User: The target is a bacterial mRNA interferase: MAWRVKKLTPKRYEIYFADLNPTAGSEISKIRPVVIISDDAMNKYLETVVICPITSKIHPTWRSRLQIDCAGKQSEIAVDQIRTISKTRLKQKVDQLSNPQASQLRRMITEMYGE

The starting antibody Fv, numbered sequentially along each chain, is: VH: QVQLVQSGAEVKKPGASVKVSCKASGYTFTDYGMHWVRQAPGQGLEWMGRIGFNSDTAKYAPRLQDRVTMTRDTSTSTVYMELSSLRSEDTAVYYCARLFFWDEDNIFGEMYWGQGTTVTVSS VL: DVVMTQSPLSLPVTLGQPASISCKSSQSLVEYGDLTFLNWFQQRPGQSPRRLIYKVSNRDSGVPDRFSGSGSGTDFTLKISRVEAEDVGVYYCMQLDYLPYTFGQGTRLEIK

Computed backbone of the complex, before any changes:
Amino acid sequence: MAWRVKKLTPKRYEIYFADLNPTAGSEISKIRPVVIISDDAMNKYLETVVICPITSKIHPTWRSRLQIDCAGKQSEIAVDQIRTISKTRLKQKVDQLSNPQASQLRRMITEMYGE
Amino acid sequence: QVQLVQSGAEVKKPGASVKVSCKASGYTFTDYGMHWVRQAPGQGLEWMGRIGFNSDTAKYAPRLQDRVTMTRDTSTSTVYMELSSLRSEDTAVYYCARLFFWDEDNIFGEMYWGQGTTVTVSS
Amino acid sequence: DVVMTQSPLSLPVTLGQPASISCKSSQSLVEYGDLTFLNWFQQRPGQSPRRLIYKVSNRDSGVPDRFSGSGSGTDFTLKISRVEAEDVGVYYCMQLDYLPYTFGQGTRLEIK
């Protein structure tokens, strides 16, 4: 009998380690934290999620980067590298954004990609 | 070189509180969080929690969450663990440690432990 | 909480002989690819713990190659190919896949 893989139902603003390989060019790659930005309805029914990668290379003056503590490490959300990934790339929940952080993230996404 | 130097041994009575310090050196303190692990005499290791960059980012083991508080002081590169309402079963060696970190090239960075702080709770 | 169960709890070994320590989790630590946050620690008498193995099978810097880790899912093993006197101590597995992070109860290795 094949071992049943635990069903993953990621929630918006949860942070997971994810395998982002393979990538091309300057895309953020490797296994690293990502924050779920797709809404919970999408996350429940689709096989994919939309994420922002998180990096430990800090550029505090970049408008596309949101400063956060991620699993106890000073980090940045790279809003400039939004991606759709398969749920199967998600490895381990490690953190979650606070409500103020989520609000900041929404504002940044709107500024970069919205009206 | 990385060093984690903890405060000295404590003897406490039941119902009191203890606050253990852990001073870090040899690395950029604000880049890494800190974990606390304890070990009762003759027993195994128990993870108590971690604190990130700010006190608001602390995560505690559910068994202890009502009694443990972790804080940090960036100006002195020091992390604190306070355990309240002490009981005899809290007698243990308490360690601070850099247990679980990630960076661009490694999901687990180098690991370091403090020397341990013995806390004895007795009447 | 994920319970980590080690066996044996006491492991007397003759110098130069192999040793094997089992660690079993109460739920699967299966992740995408080979990413399972299962570590092994050594604690020598009177010392702080030291990481030996991270992510199931990766030796930490300075750890002799006689130490190896393996396993997947719920079953993990630490092996020492030839036990030396300096290997005396207590060995712990630790999972970091699920909060709270949890350790096995420890395996005390002794020279008989």

Reply: All structures and binding outcomes here come from computation rather than experiment.

User: What does heavy D31R do?

Reply: Asp31 makes a backbone hydrogen bond with target Gln74. The variant ranks higher and becomes the template. Arginine keeps that bond and adds others to target Ser56 and Gln74, which probably outweigh the like charge of nearby Lys73.

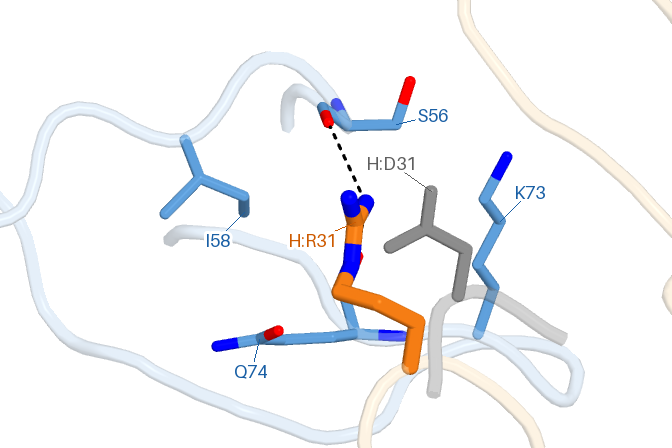
Heavy D31R, with the old side chain gray, the new one orange, and target Ser56, Lys73 and Gln74 blue. Dashes in these pictures mark polar contacts in a single prediction; the description keeps to bonds found in a majority of the models.

User: And heavy R31T/Y32E with light L35Q?

Reply: Arg31 bonds to target Ser56 and Gln74, Tyr32 lies against Lys73, and Leu35 against Ile31 and Lys91. Predicted binding is reduced. Glu32 pairs with target Lys73, but arginine's extra bonds and the Ile31 contact disappear, perhaps costing more.

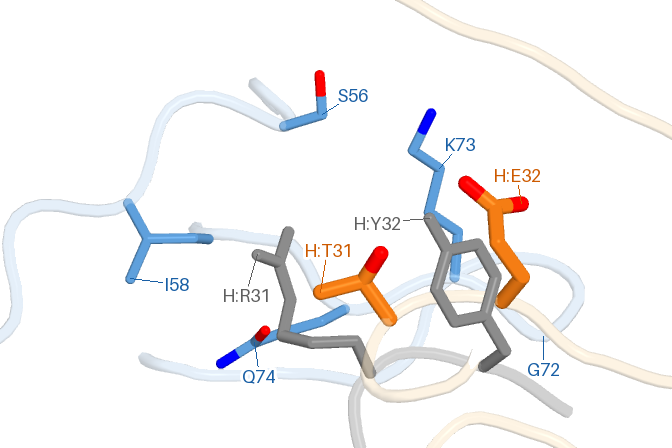
Heavy R31T/Y32E near target Ser56, Lys73 and Gln74.

User: What about heavy F100D?

Reply: Phe100 only grazes target Ala71 and Gly72. This mutation is predicted to improve binding and is carried forward. Aspartate forms a salt bridge with target Lys73, apparently a better use of the position than a loosely fitting ring.

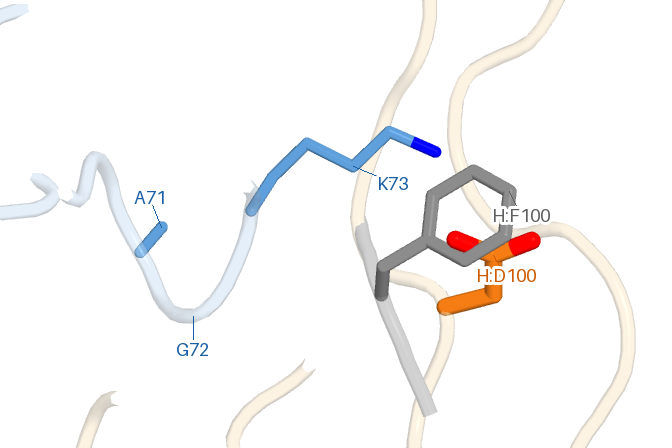
Heavy F100D beside target Ala71, Gly72 and Lys73.

User: Heavy E104H?

Reply: Glu104 forms a salt bridge with target Arg32 and hydrogen bonds with Thr55 and Ser56. The variant ranks lower. Histidine retains just a backbone bond to Ser56, suggesting that this polar site suits a carboxylate.

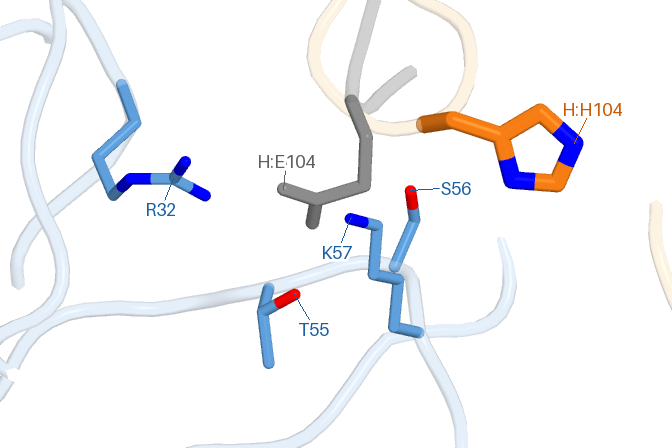
Heavy E104H with target Arg32, Thr55 and Ser56.

User: How does heavy R50K fare?

Reply: Arg50 touches target Ala71, bonds to the Val94 backbone and pairs with Asp95. Predicted affinity is far lower. Lysine holds no lasting contact despite its equal charge, so arginine's reach and branched hydrogen-bonding tip probably matter.

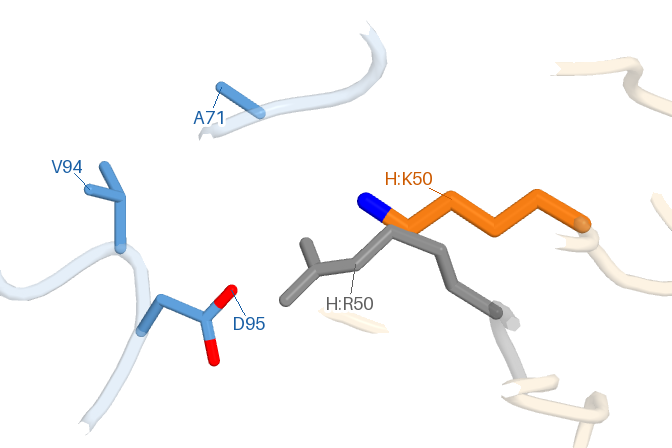
Heavy R50K near target Ala71, Val94 and Asp95.

User: Heavy D100N with light L35N/D97T?

Reply: Asp100 pairs with target Lys73, Leu35 meets Ile31, Lys91 and Gln92, and Asp97 bonds to Gln92. This is a much poorer predicted binder. The complex cannot be modelled reliably, so contacts offer no explanation, and no single mutation can be blamed.

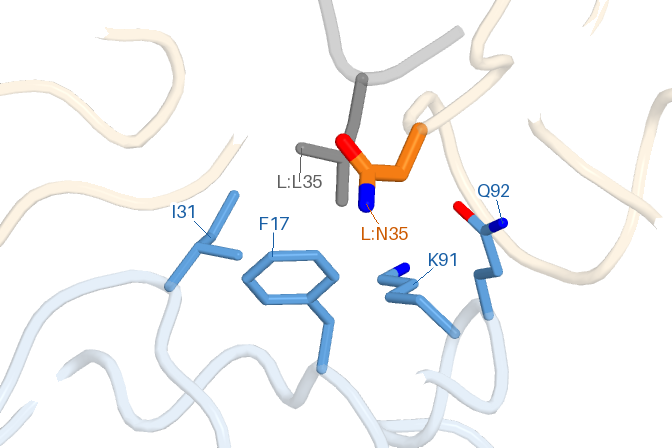
Light L35N with target Ile31, Lys91 and Gln92.

User: What happens with heavy F101I?

Reply: Phe101 rests against target Phe17, Ala71 and Val94. The mutation is predicted to impair binding. Isoleucine merely brushes Phe17 and seems too small to span this hydrophobic patch.

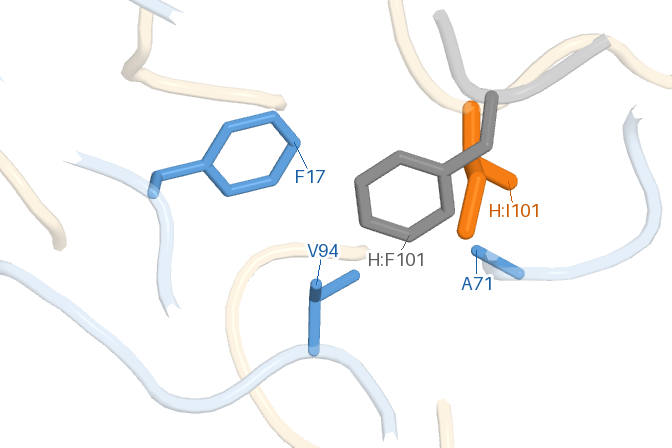
Heavy F101I beside target Phe17, Ala71 and Val94.

User: Light V30N?

Reply: Val30 sits against target Gln92. Predicted affinity is lower. Asparagine makes no persistent contact, and the bridge from heavy Asp100 to target Lys73 also goes, so the effect may spread beyond this loop.

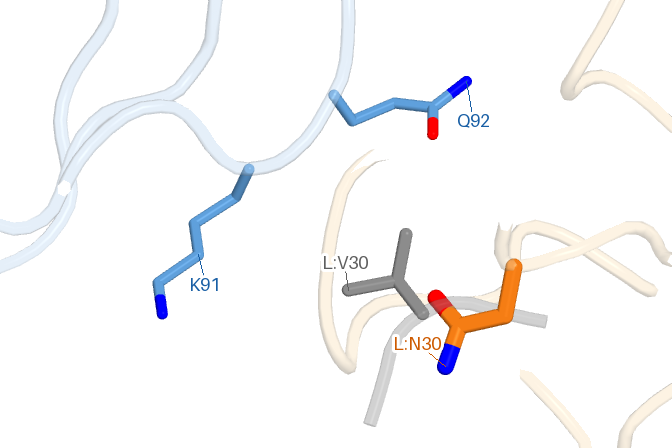
Light V30N near target Lys91 and Gln92.

User: And heavy W102L?

Reply: Trp102 nestles among target Phe17, Pro33, Ile54, Thr55, Ser56, Lys73 and Ser75, and bonds to the Cys70 backbone. Predicted binding is sharply reduced. Leucine reaches only Phe17 and Ala71, probably leaving the pocket underfilled, and its side chain cannot donate a hydrogen bond.

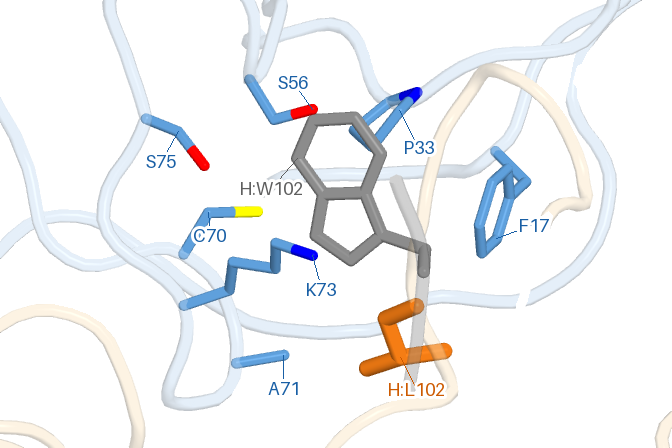
Heavy W102L among target Phe17, Pro33, Cys70 and Ala71.

User: What about light F37W?

Reply: Phe37 contacts target Phe17 and Gln92. The variant is a poorer predicted binder. Tryptophan keeps only Phe17, and several heavy-chain hydrogen bonds change, hinting that its bulk disturbs the fit.

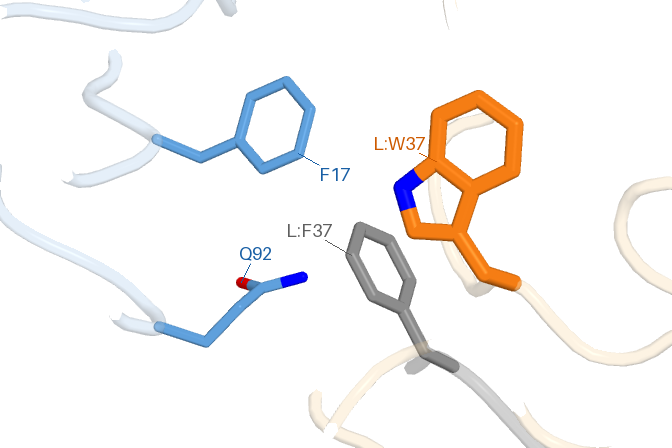
Light F37W beside target Phe17 and Gln92.

User: Heavy E104W?

Reply: Glu104 holds its polar network with target Arg32, Thr55 and Ser56. This variant ranks lower. The antibody docks differently, with Trp104 against target Phe17, Pro33 and Cys70, where heavy Trp102 sits in the template. As with histidine, losing the salt bridge may contribute.

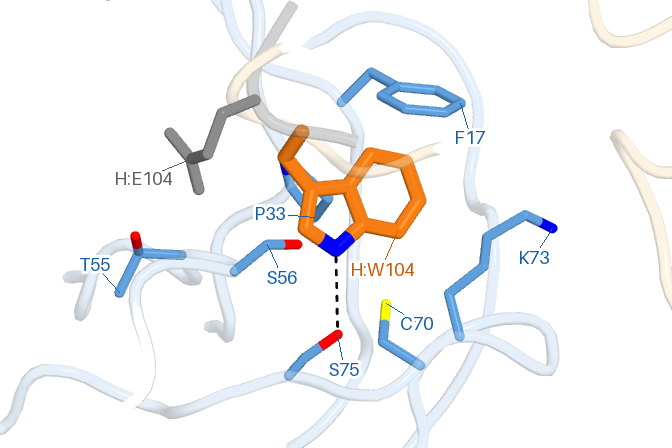
Heavy E104W among target Phe17, Pro33, Ser56 and Cys70.

User: How about heavy F53Y with light D97T/Y98D?

Reply: Phe53 lies against target Ile68, Asp69 and Gln74, Asp97 bonds to Gln92, and Tyr98 has no stable contact. Predicted binding is improved, and this becomes the template. Tyr53 adds contact with target Lys73 and a backbone bond with Gly72. Thr97 only skims the target and Asp98 stays unengaged, while light Glu31 and Tyr32 gain bonds to the target backbone at Lys93 and Leu8, respectively. These gains may explain the result, but the mutations' contributions cannot be separated.

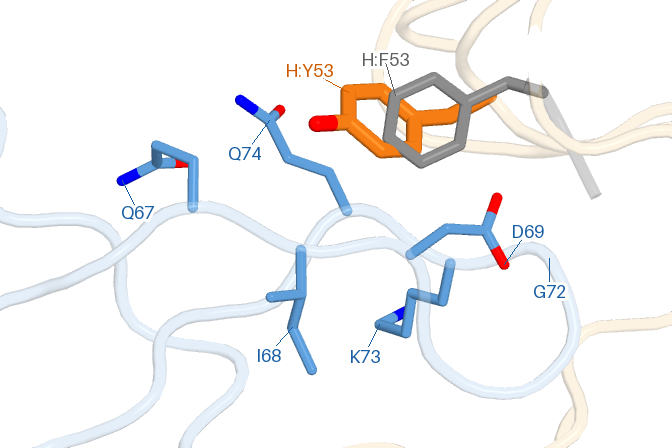
Heavy F53Y near target Asp69, Gly72 and Lys73.

User: Heavy N54A/K59Y/D103Q?

Reply: Asn54 has no lasting contact, Lys59 grazes target Asp95, and Asp103 grazes Ser56 and Lys73. The variant ranks far lower. The replacements also touch little, so their own contacts do not explain it. Target Lys73 gains heavy Tyr32 as a partner but loses heavy Tyr53, the Asp100 bridge and packing with Trp102, suggesting an indirect effect.

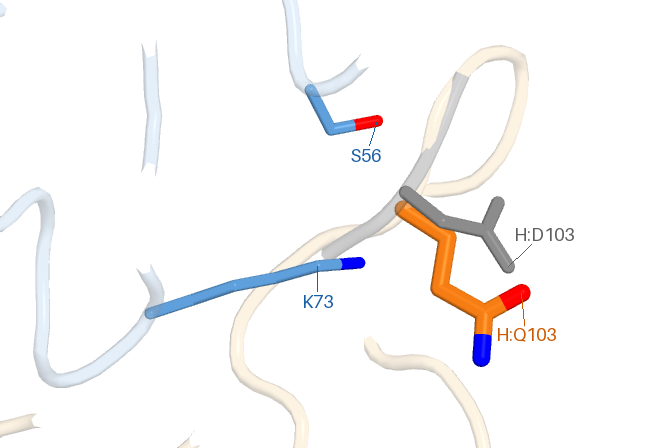
Heavy D103Q beside target Ser56 and Lys73.

User: Light V30D?

Reply: In this template, Val30 only brushes target Gln92. Predicted binding is essentially unchanged, and valine stays. Aspartate makes no stable contact. Compared with the earlier V30N setting, there may be less packing to lose.

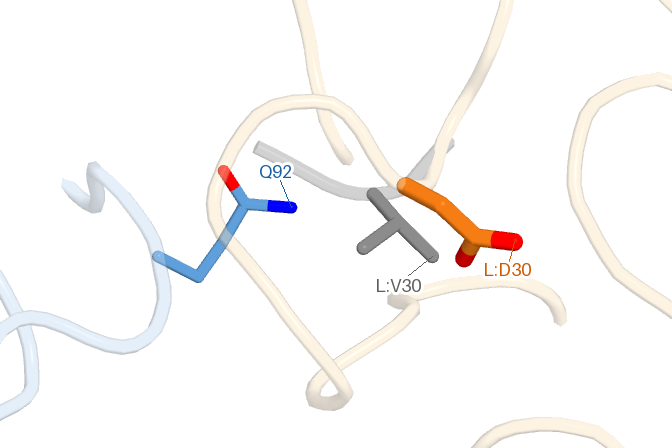
Light V30D near target Gln92.

User: And heavy G33Y with light L29V/E31V?

Reply: Gly33 shares a backbone bond with target Gly72, Leu29 skims Gln92, and Glu31 bonds to Gln92 and Lys93. Predicted affinity is much lower. No dependable pose emerges. Crowding by tyrosine at a close backbone contact is plausible, but the cause is unresolved.

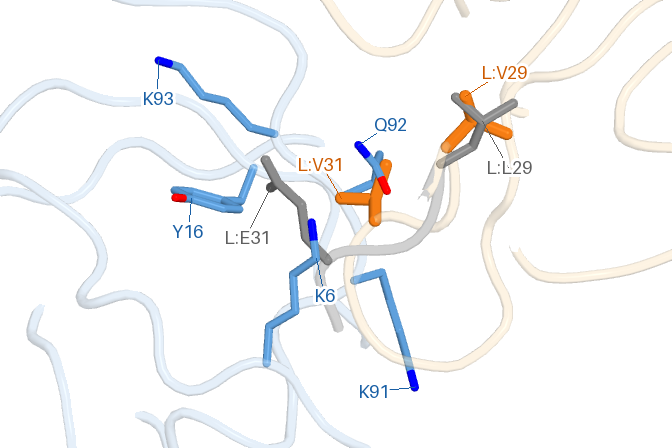
Light L29V/E31V laid onto the template's pose, near target Lys91, Gln92 and Lys93.

User: What of heavy Y53F/W102F with light E31A?

Reply: Tyr53 covers target Ile68, Asp69, Lys73 and Gln74, Trp102 fills its pocket, and Glu31 bonds to Gln92 and Lys93. The combination is predicted to impair binding greatly. Phe53 loses target Ile68 and Lys73, Phe102 loses Ile54, Thr55 and the Cys70 hydrogen bond, and Ala31 loses both bonds. Any of these could contribute.

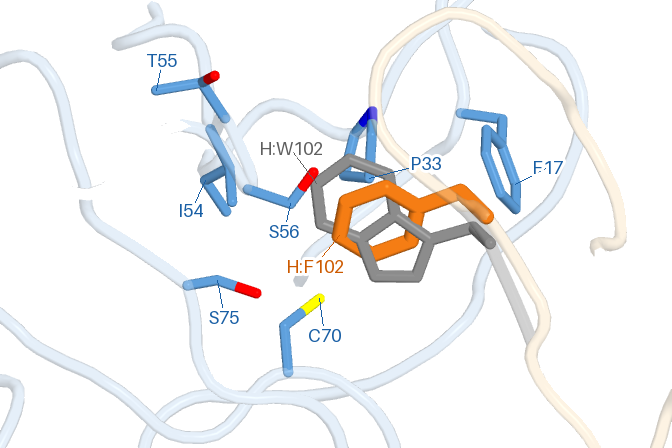
Heavy W102F among target Phe17, Pro33, Ile54 and Cys70.

User: Which design ranks highest overall?

Reply: The template carrying heavy D31R/F53Y/F100D and light D97T/Y98D ranks far higher than the start, with moderate confidence in its predicted interface: VH: QVQLVQSGAEVKKPGASVKVSCKASGYTFTRYGMHWVRQAPGQGLEWMGRIGYNSDTAKYAPRLQDRVTMTRDTSTSTVYMELSSLRSEDTAVYYCARLDFWDEDNIFGEMYWGQGTTVTVSS VL: DVVMTQSPLSLPVTLGQPASISCKSSQSLVEYGDLTFLNWFQQRPGQSPRRLIYKVSNRDSGVPDRFSGSGSGTDFTLKISRVEAEDVGVYYCMQLTDLPYTFGQGTRLEIK

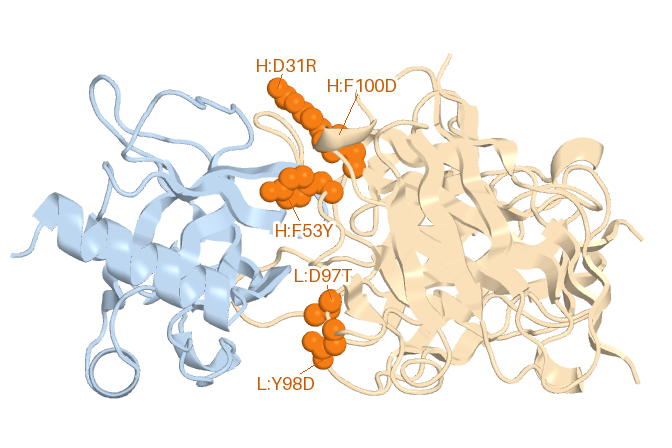
The final complex, with the target pale blue, the antibody pale orange and side chains differing from the start as orange spheres.

User: What does this target want from a binder?

Reply: The predictions favor an aromatic core around target Phe17: tryptophan at heavy 102, and phenylalanine at heavy 101 and light 37. Around it they favor complementary charges, with heavy Arg50, Asp100 and Glu104 facing target Asp95, Lys73 and Arg32, respectively.

Arginine is preferred to aspartate at heavy 31, though only its backbone bond persists in the final model. Heavy Gly33 and Tyr53 and light Glu31 and Leu35 also contact the target, but their support comes only from combined mutations.

The predictions argue against shrinking heavy Phe101 or Trp102, enlarging light Phe37, swapping heavy Arg50 for lysine, or replacing heavy Glu104 with a ring. They also warn against assuming that residues with little target contact can be changed freely.